Side-chain preferences of a minibinder against a SocA-like Panacea domain

The target was an antitoxin SocA-like Panacea domain-containing protein from Gammaproteobacteria, or possibly one domain of it.

Target sequence: MESYSPKAVANAFLALAKQEGEGITPMKMQKLIYLAHGWGLGIVGDPLINEPVQAWKYGPVIESIYKEFKYFGNQPITSEAVEYSFNRDTLELDEEIPLIAANDSDAHELIQHVWNAYKHYSGGQLSTLTHQPDTPWHRSFNGKRDVIIPDSLIANHYKTLNRQQSVGQ

The binder was a helical minibinder of 78 residues, with this starting sequence: MSFDEKFLEFFVLYGEYGFEEFYKKLREFLKEAGQEEFLNFLESQSREIIEEFIKRLKTGNYGGNFSKFFEEFKKEYQ

Computed backbone of the complex, before any changes:
Amino acid sequence: MESYSPKAVANAFLALAKQEGEGITPMKMQKLIYLAHGWGLGIVGDPLINEPVQAWKYGPVIESIYKEFKYFGNQPITSEAVEYSFNRDTLELDEEIPLIAANDSDAHELIQHVWNAYKHYSGGQLSTLTHQPDTPWHRSFNGKRDVIIPDSLIANHYKTLNRQQSVGQ
Amino acid sequence: MSFDEKFLEFFVLYGEYGFEEFYKKLREFLKEAGQEEFLNFLESQSREIIEEFIKRLKTGNYGGNFSKFFEEFKKEYQ
């Protein structure tokens, strides 16, 4: 499984939500991407996102996703995440829509599985799951802004959850 | 960061909590942000008015201008 910009993962979730007529708020998007990254580390063994997860006061946060969608506030996101590149020929910024590679079946299956498992939870319910004692966020947060949650803590947490779910299923 | 930027961050990341938890976190935010005058105003209101404030906050579109909404709400109920 390749690693992607969080914006590519966001656009994959937006496409799944659109197919079902569902909306995703900025809060829920943060949690879906975090969960997909965590289960990617725990089951696939590979990071889904190529940017750090940070421990903010408000929970685990992916900064690029916050910056992209924050102006939707508490409302569903209605536009895809974009990236800009400088075009030396036109001297303008080109807008591109980052996407999951079409041939990366592991990434697509992971995102689909996470969507199916969590699509009916609110962002608040998902936030509660990620703020529990013994979570990677709780172990990392120290009161300072922008502390990085190590992928190793995230991986260990989701490996443990995967073993527990496999035994109890 | 401005008040409106700090509030947007709080709102984006806590806005989907139910009334009791959201209002608890909102009081903590307002105190930390130095907004004790508005906090005292809000705490002096009936639960119905506090619920109306939070309902409008969660359902409205303020374009990031939350301080204007706070001022207008306070004027309406003073």

The site on the target combined helices and loops. It included the aromatic residues W56, Y58, Y66 and Y71, the basic residues K57, K70 and R145, and the stretches around M27, N74 and G124. The starting binder met it mainly with its first helix and the loop that followed. All structures and outcomes here were computed predictions, and none was verified by measurement.

Each mutant was built on the best design so far, called the reference, and compared with it.

Mutant 1. Once E9D/E32K was introduced, the design became a far weaker binder in the model. Binder E9 had rested against target W56, Y58 and Y66 and formed a salt bridge with R145, while binder E32 had paired with target K57. The mutant could not be placed reliably. Aspartate may have been too short to reach the arginine, and lysine may have repelled K57, but the two effects were not separated.

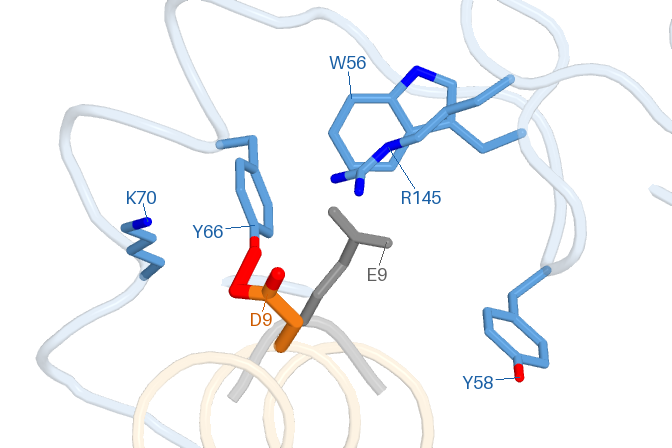
Binder E9D is shown with target W56, Y58, Y66 and R145, with the old side chain gray, the new one orange and the target residues blue. Here and below, any dashes link polar atoms that lie close in one sampled model; only those that persist from model to model count as bonds in the text.

Mutant 2. The predicted effect of E16D/G63K was better target engagement. Binder D16 kept the glutamate's hydrogen bond to target T25 and its contact with M27, although the bond to the backbone of target G123 was absent here. Binder K63 only grazed target Y71, where glycine had made no lasting contact. Elsewhere, binder M1 and L13 gained contacts with target R145 and Y66 respectively, while binder E9 lost target Y58 and binder Y17 lost its hydrogen bond to target S127. These exchanges did not clearly explain the gain. Both mutations were carried forward.

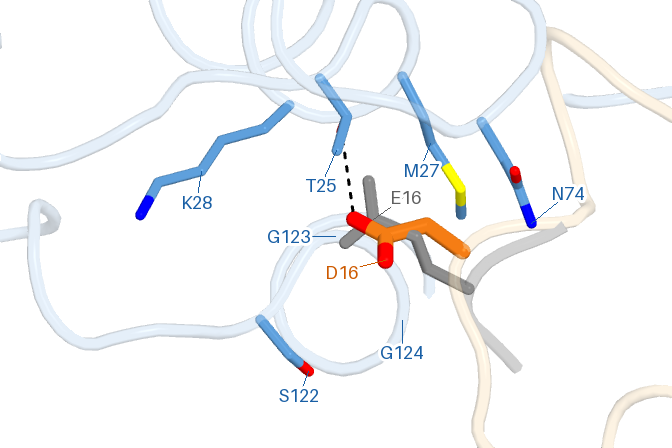
Binder E16D is shown with target T25, M27, G123 and G124.

Mutant 3. E5D/L8P was a probable severe impairment. In the first helix, binder L8 had lain against target K70 and Y71, whereas binder E5 had only brushed target Y66. No dependable complex emerged. Proline lacks the backbone hydrogen that a helix needs for its hydrogen bonding, which made L8P the likelier culprit, though it was not tested alone.

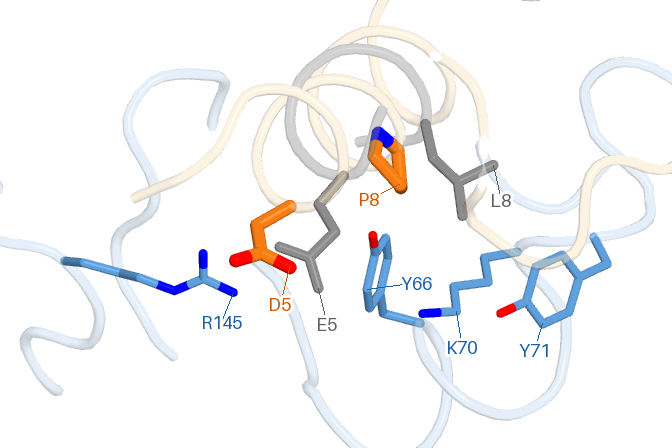
Binder L8P and E5D are shown with target Y66, K70, Y71 and R145.

Mutant 4. When the binder took on L8Q, the result was a loss of predicted affinity. Glutamine still touched target K70 and Y71 and even added a hydrogen bond to the K70 backbone. Leucine probably suited the aromatic ring and the lysine's hydrocarbon stem better, and the new bond may not have repaid the cost of taking an amide out of water.

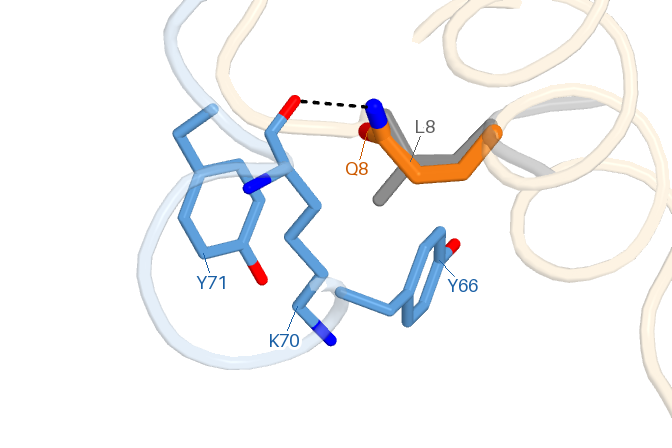
Binder L8Q is shown with target Y66, K70 and Y71.

Mutant 5. With M1Y/D16N in place, the design was predicted to bind far more weakly. Binder M1 had touched target R145, and binder D16 had hydrogen-bonded to target T25 beside M27. The model found no convincing placement for the mutant. Asparagine is about the size of aspartate, so the lost charge may have mattered, but the new terminal ring could also have been responsible.

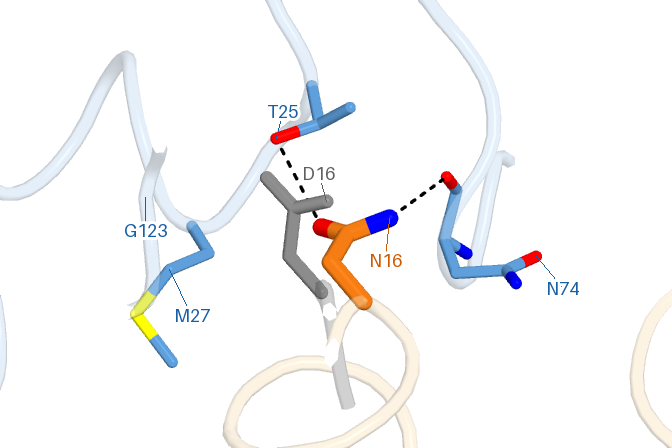
Binder D16N is shown with target T25, M27, N74 and G123.

Mutant 6. The computed effect of L13I/G15L was greatly reduced engagement. Binder L13 had nestled among target W56, Y58, V61 and Y66, and the backbone of binder G15, just past the helix, had hydrogen-bonded to target N74. The mutant's position was too uncertain to read contacts from. Isoleucine branches closer to the backbone and may have fitted poorly, while leucine at 15 may have hindered a turn that glycine allowed.

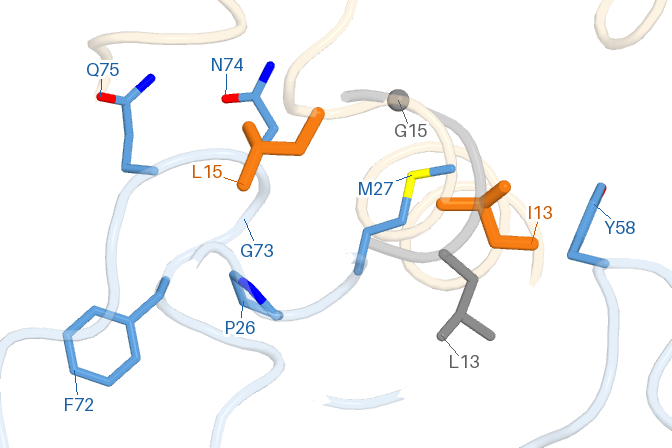
Binder L13I and G15L, laid onto the earlier design's pose, are shown with target M27, Y58, G73 and N74.

Mutant 7. D16A/K58A came out as a probable large setback. Binder D16 had bonded to target T25, and binder K58, in the fourth helix, had leaned on target N74 and made a backbone hydrogen bond to Q75. No reliable bound structure was obtained. Alanine offers neither aspartate's polar group nor lysine's long side chain, and either loss could have contributed.

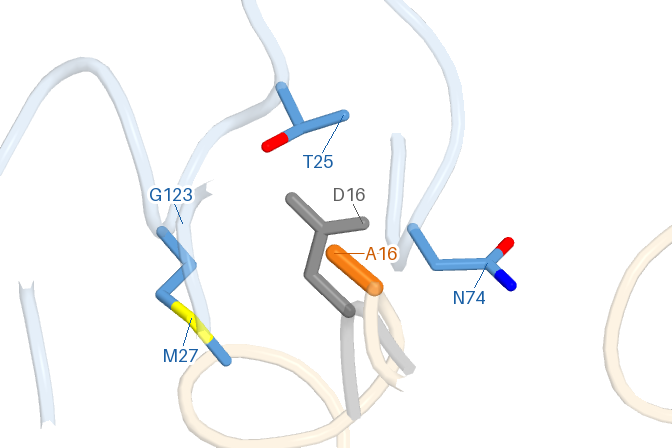
Binder D16A is shown with target T25, M27, N74 and G123.

Mutant 8. Giving the binder V12Y resulted in weaker modelled binding. Valine had sat against target Y66, K70 and G73. Tyrosine kept Y66 and K70, lost G73, and reached target P26 and Q30, hydrogen-bonding to the latter. Binder Y17 regained its bond to target S127, but binder E9 lost its backbone bond to target Y66, binder L13 lost contact with that same residue, and binder M1 left target R145. The large ring probably nudged the helix out of a better fit.

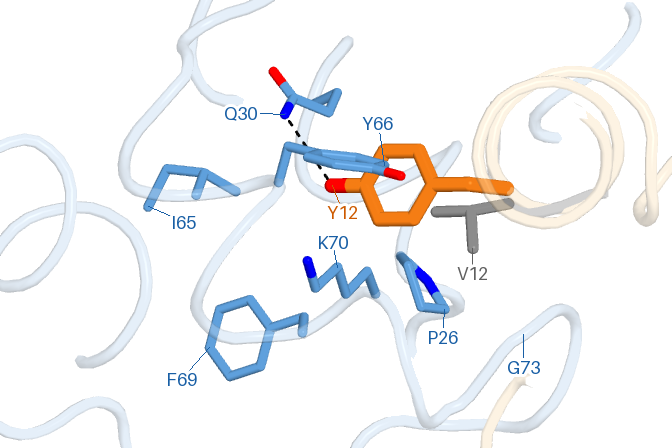
Binder V12Y is shown with target P26, Q30, Y66, K70 and G73.

Mutant 9. Once E5I/L13I went in, the expected binding became far weaker. Binder E5 had been only marginally in touch with target Y66, while binder L13 had been surrounded by target W56, Y58, V61 and Y66. As with mutant 6, no trustworthy pose resulted. Their shared mutation cast suspicion on isoleucine's shape at 13, though each carried a second change.

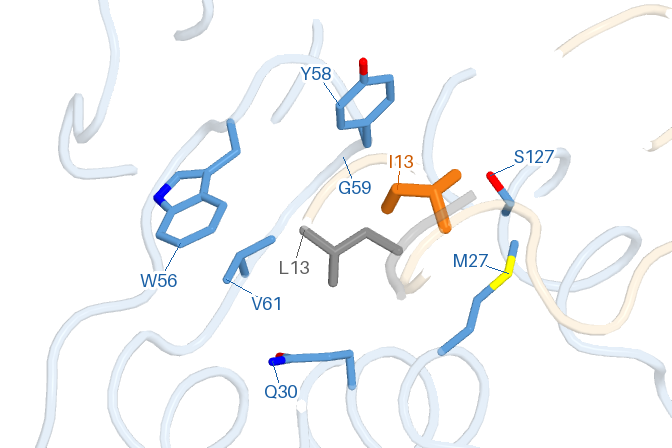
Binder L13I, laid onto the earlier design's pose, is shown with target M27, W56, Y58 and V61.

Mutant 10. The effect of V12Q/L13M was a steep fall in predicted engagement. Together, binder V12 and L13 had covered target W56, Y58, V61, Y66, K70 and G73. The model could not settle on a complex. Both replacements were longer and more flexible, and one was polar, so they plausibly loosened a compact hydrophobic patch.

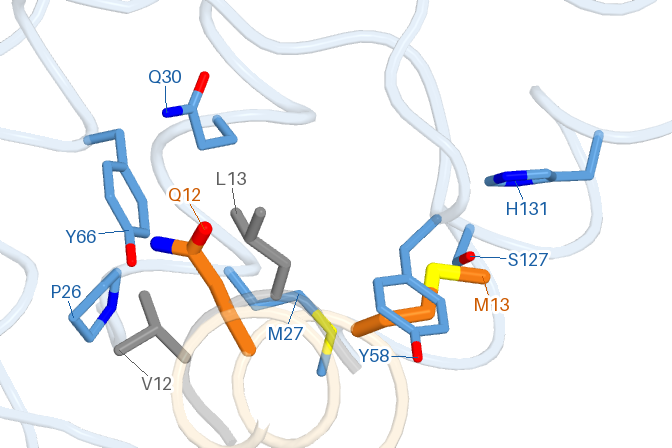
Binder L13M and V12Q are shown with target P26, M27, Q30, Y58 and Y66.

Mutant 11. Y14V was a probable improvement. At the end of the binder's first helix, valine touched target Y58 just as tyrosine had. Binder Y17 recovered its hydrogen bond to target S127, while binder M1 and L13 lost their respective contacts with target R145 and Y66. A ring was apparently unnecessary at 14, and a smaller side chain may have let its neighbors settle better. This mutant became the reference.

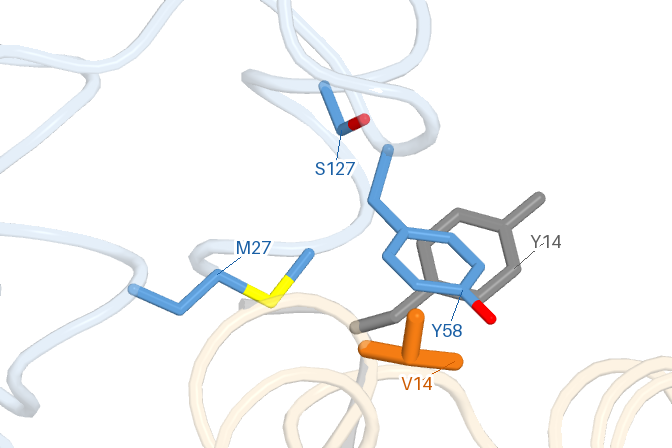
Binder Y14V is shown with target M27, Y58 and S127.

Mutant 12. When the binder took on V14N/Y17F, the result was better predicted binding. Binder N14 stayed against target Y58, so that contact did not require a hydrophobic residue. Binder F17 remained on target M27 and G124 and touched S127 in place of hydrogen-bonding to it. The ring thus seemed sufficient without its hydroxyl, but the contacts did not reveal which mutation helped. Both were carried forward.

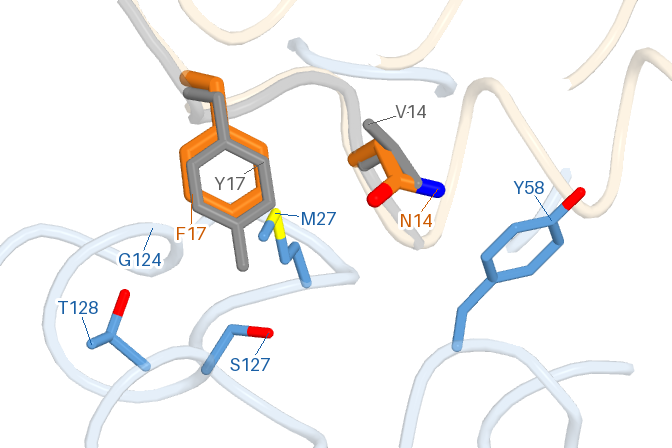
Binder Y17F and V14N are shown with target M27, Y58, G124 and S127.

Mutant 13. Once L13V was introduced, the design became a far weaker binder in the prediction. Leucine had reached target W56, Y58 and V61, whereas valine reached only Y58. This mutation isolated position 13 and suggested that hydrophobic character alone was not enough there. Leucine's length and branching probably mattered too, in keeping with the isoleucine and methionine mutants.

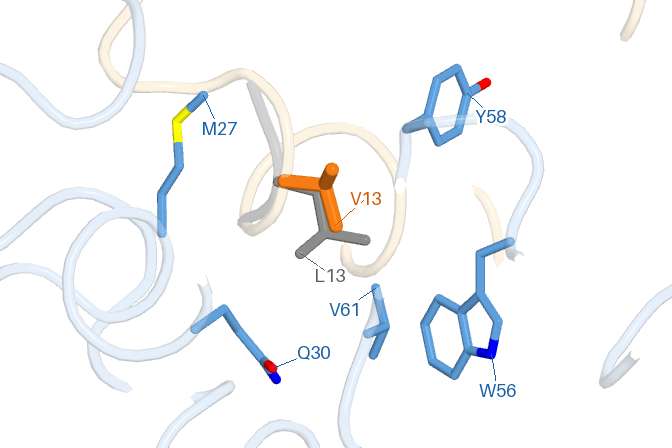
Binder L13V is shown with target W56, Y58 and V61.

Mutant 14. F17Y/K63G left computed engagement comparable to that of the reference, which was kept. Binder Y17 restored the hydrogen bond to target S127 while staying on M27 and G124, and glycine at binder position 63 gave up the lysine's contact with target Y71. Either both changes mattered little or they offset each other.

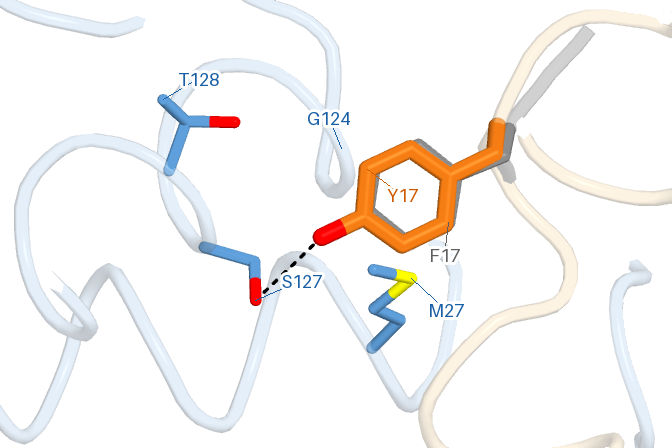
Binder F17Y is shown with target M27, G124, S127 and T128.

Mutant 15. L13Y/N14D was a probable major impairment. Binder Y13 kept target W56, Y58 and V61 and added M27, Q30 and Y66, and binder D14 still touched target Y58. However, binder D16 lost its hold on target T25 and M27, hydrogen bond included. The bulky tyrosine may have pried that loop away, although the new negative charge near D16 could also have disturbed it.

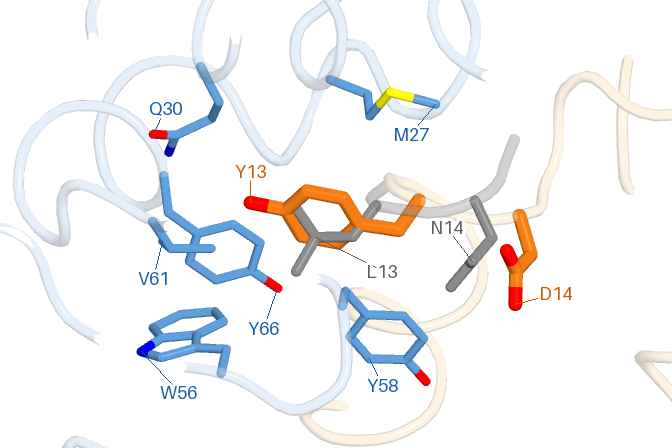
Binder L13Y and N14D are shown with target M27, Q30, W56, Y58, V61 and Y66.

Mutant 16. Giving the binder N14Q resulted in essentially no change in predicted binding. Glutamine kept the contact with target Y58 and added a hydrogen bond to its backbone. That bond may have been worth only about as much as the water and flexibility given up to form it. The reference retained N14.

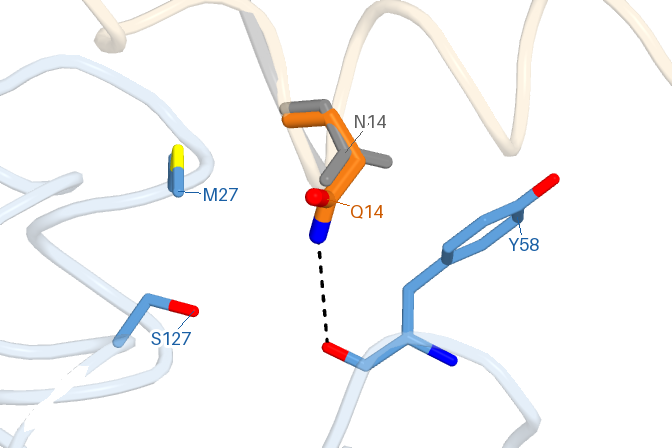
Binder N14Q is shown with target M27, Y58 and S127.

Mutant 17. With E9M/F11R introduced, modelled binding became far weaker. Binder E9 had contacted target W56 and Y66 and paired with R145, and binder F11 had covered target G73 and N74. No credible pose remained. Methionine could not form the salt bridge, and arginine replaced a flat ring with a positive charge near a site that already held several. Either could have caused the loss.

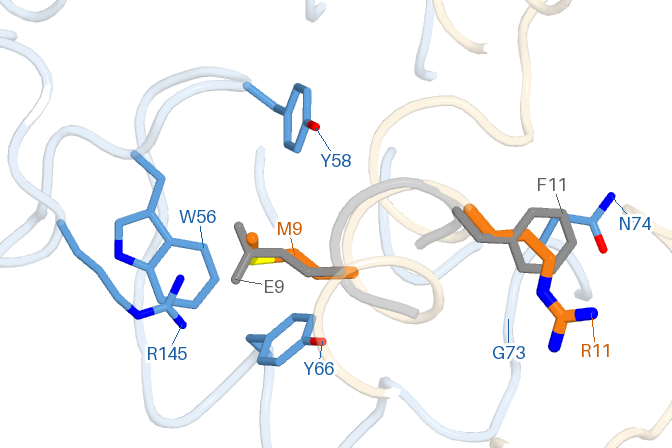
Binder E9M and F11R, laid onto the earlier design's pose, are shown with target W56, Y66, G73, N74 and R145.

The best design in the series was mutant 12, which differed from the start by Y14N/E16D/Y17F/G63K. It ranked far above the start in the predictions, and its interface was modelled with confidence.

Final sequence: MSFDEKFLEFFVLNGDFGFEEFYKKLREFLKEAGQEEFLNFLESQSREIIEEFIKRLKTGNYKGNFSKFFEEFKKEYQ

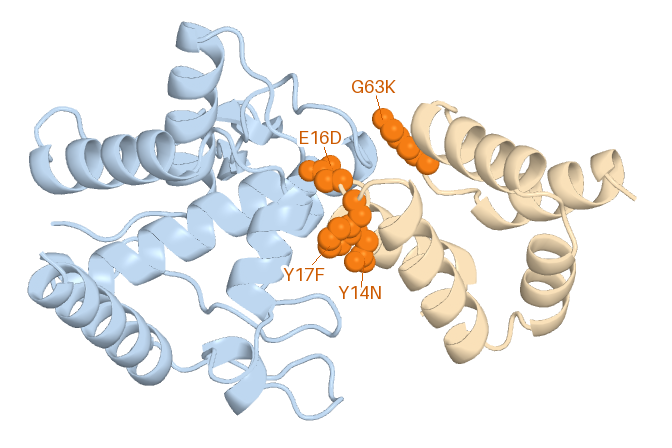
The whole final complex is shown with the target pale blue, the binder pale orange and the side chains that differ from the start as orange spheres.

Overall, the predictions favored a first helix with a closely fitted hydrophobic face: binder L8 on target K70 and Y71, binder F11 over target G73 and N74, a small V12 against target Y66, K70 and G73, and binder L13 among target W56, Y58 and V61. Single mutations supported the choices at 8, 12 and, most strongly, 13. The favored designs also had acidic residues on either side, with binder E9 reaching target R145 and binder D16 bonding to target T25. Farther out, binder E32 met target K57 and binder K58 met target N74 and Q75. The evidence for these four residues and for F11 came only from paired mutations.

The predictions allowed more freedom at binder position 14, where valine did better than tyrosine and asparagine and glutamine did about equally well. Either phenylalanine or tyrosine appeared to serve at 17 against target M27, and binder K63 had no demonstrated benefit of its own. They argued against proline or a polar residue at 8, bulk at 12, any of the tested replacements for leucine at 13, and probably the loss of G15 or the acidic residues. Extra contacts or hydrogen bonds did not by themselves improve predicted binding, which seemed to depend more on side chains of suitable size and shape.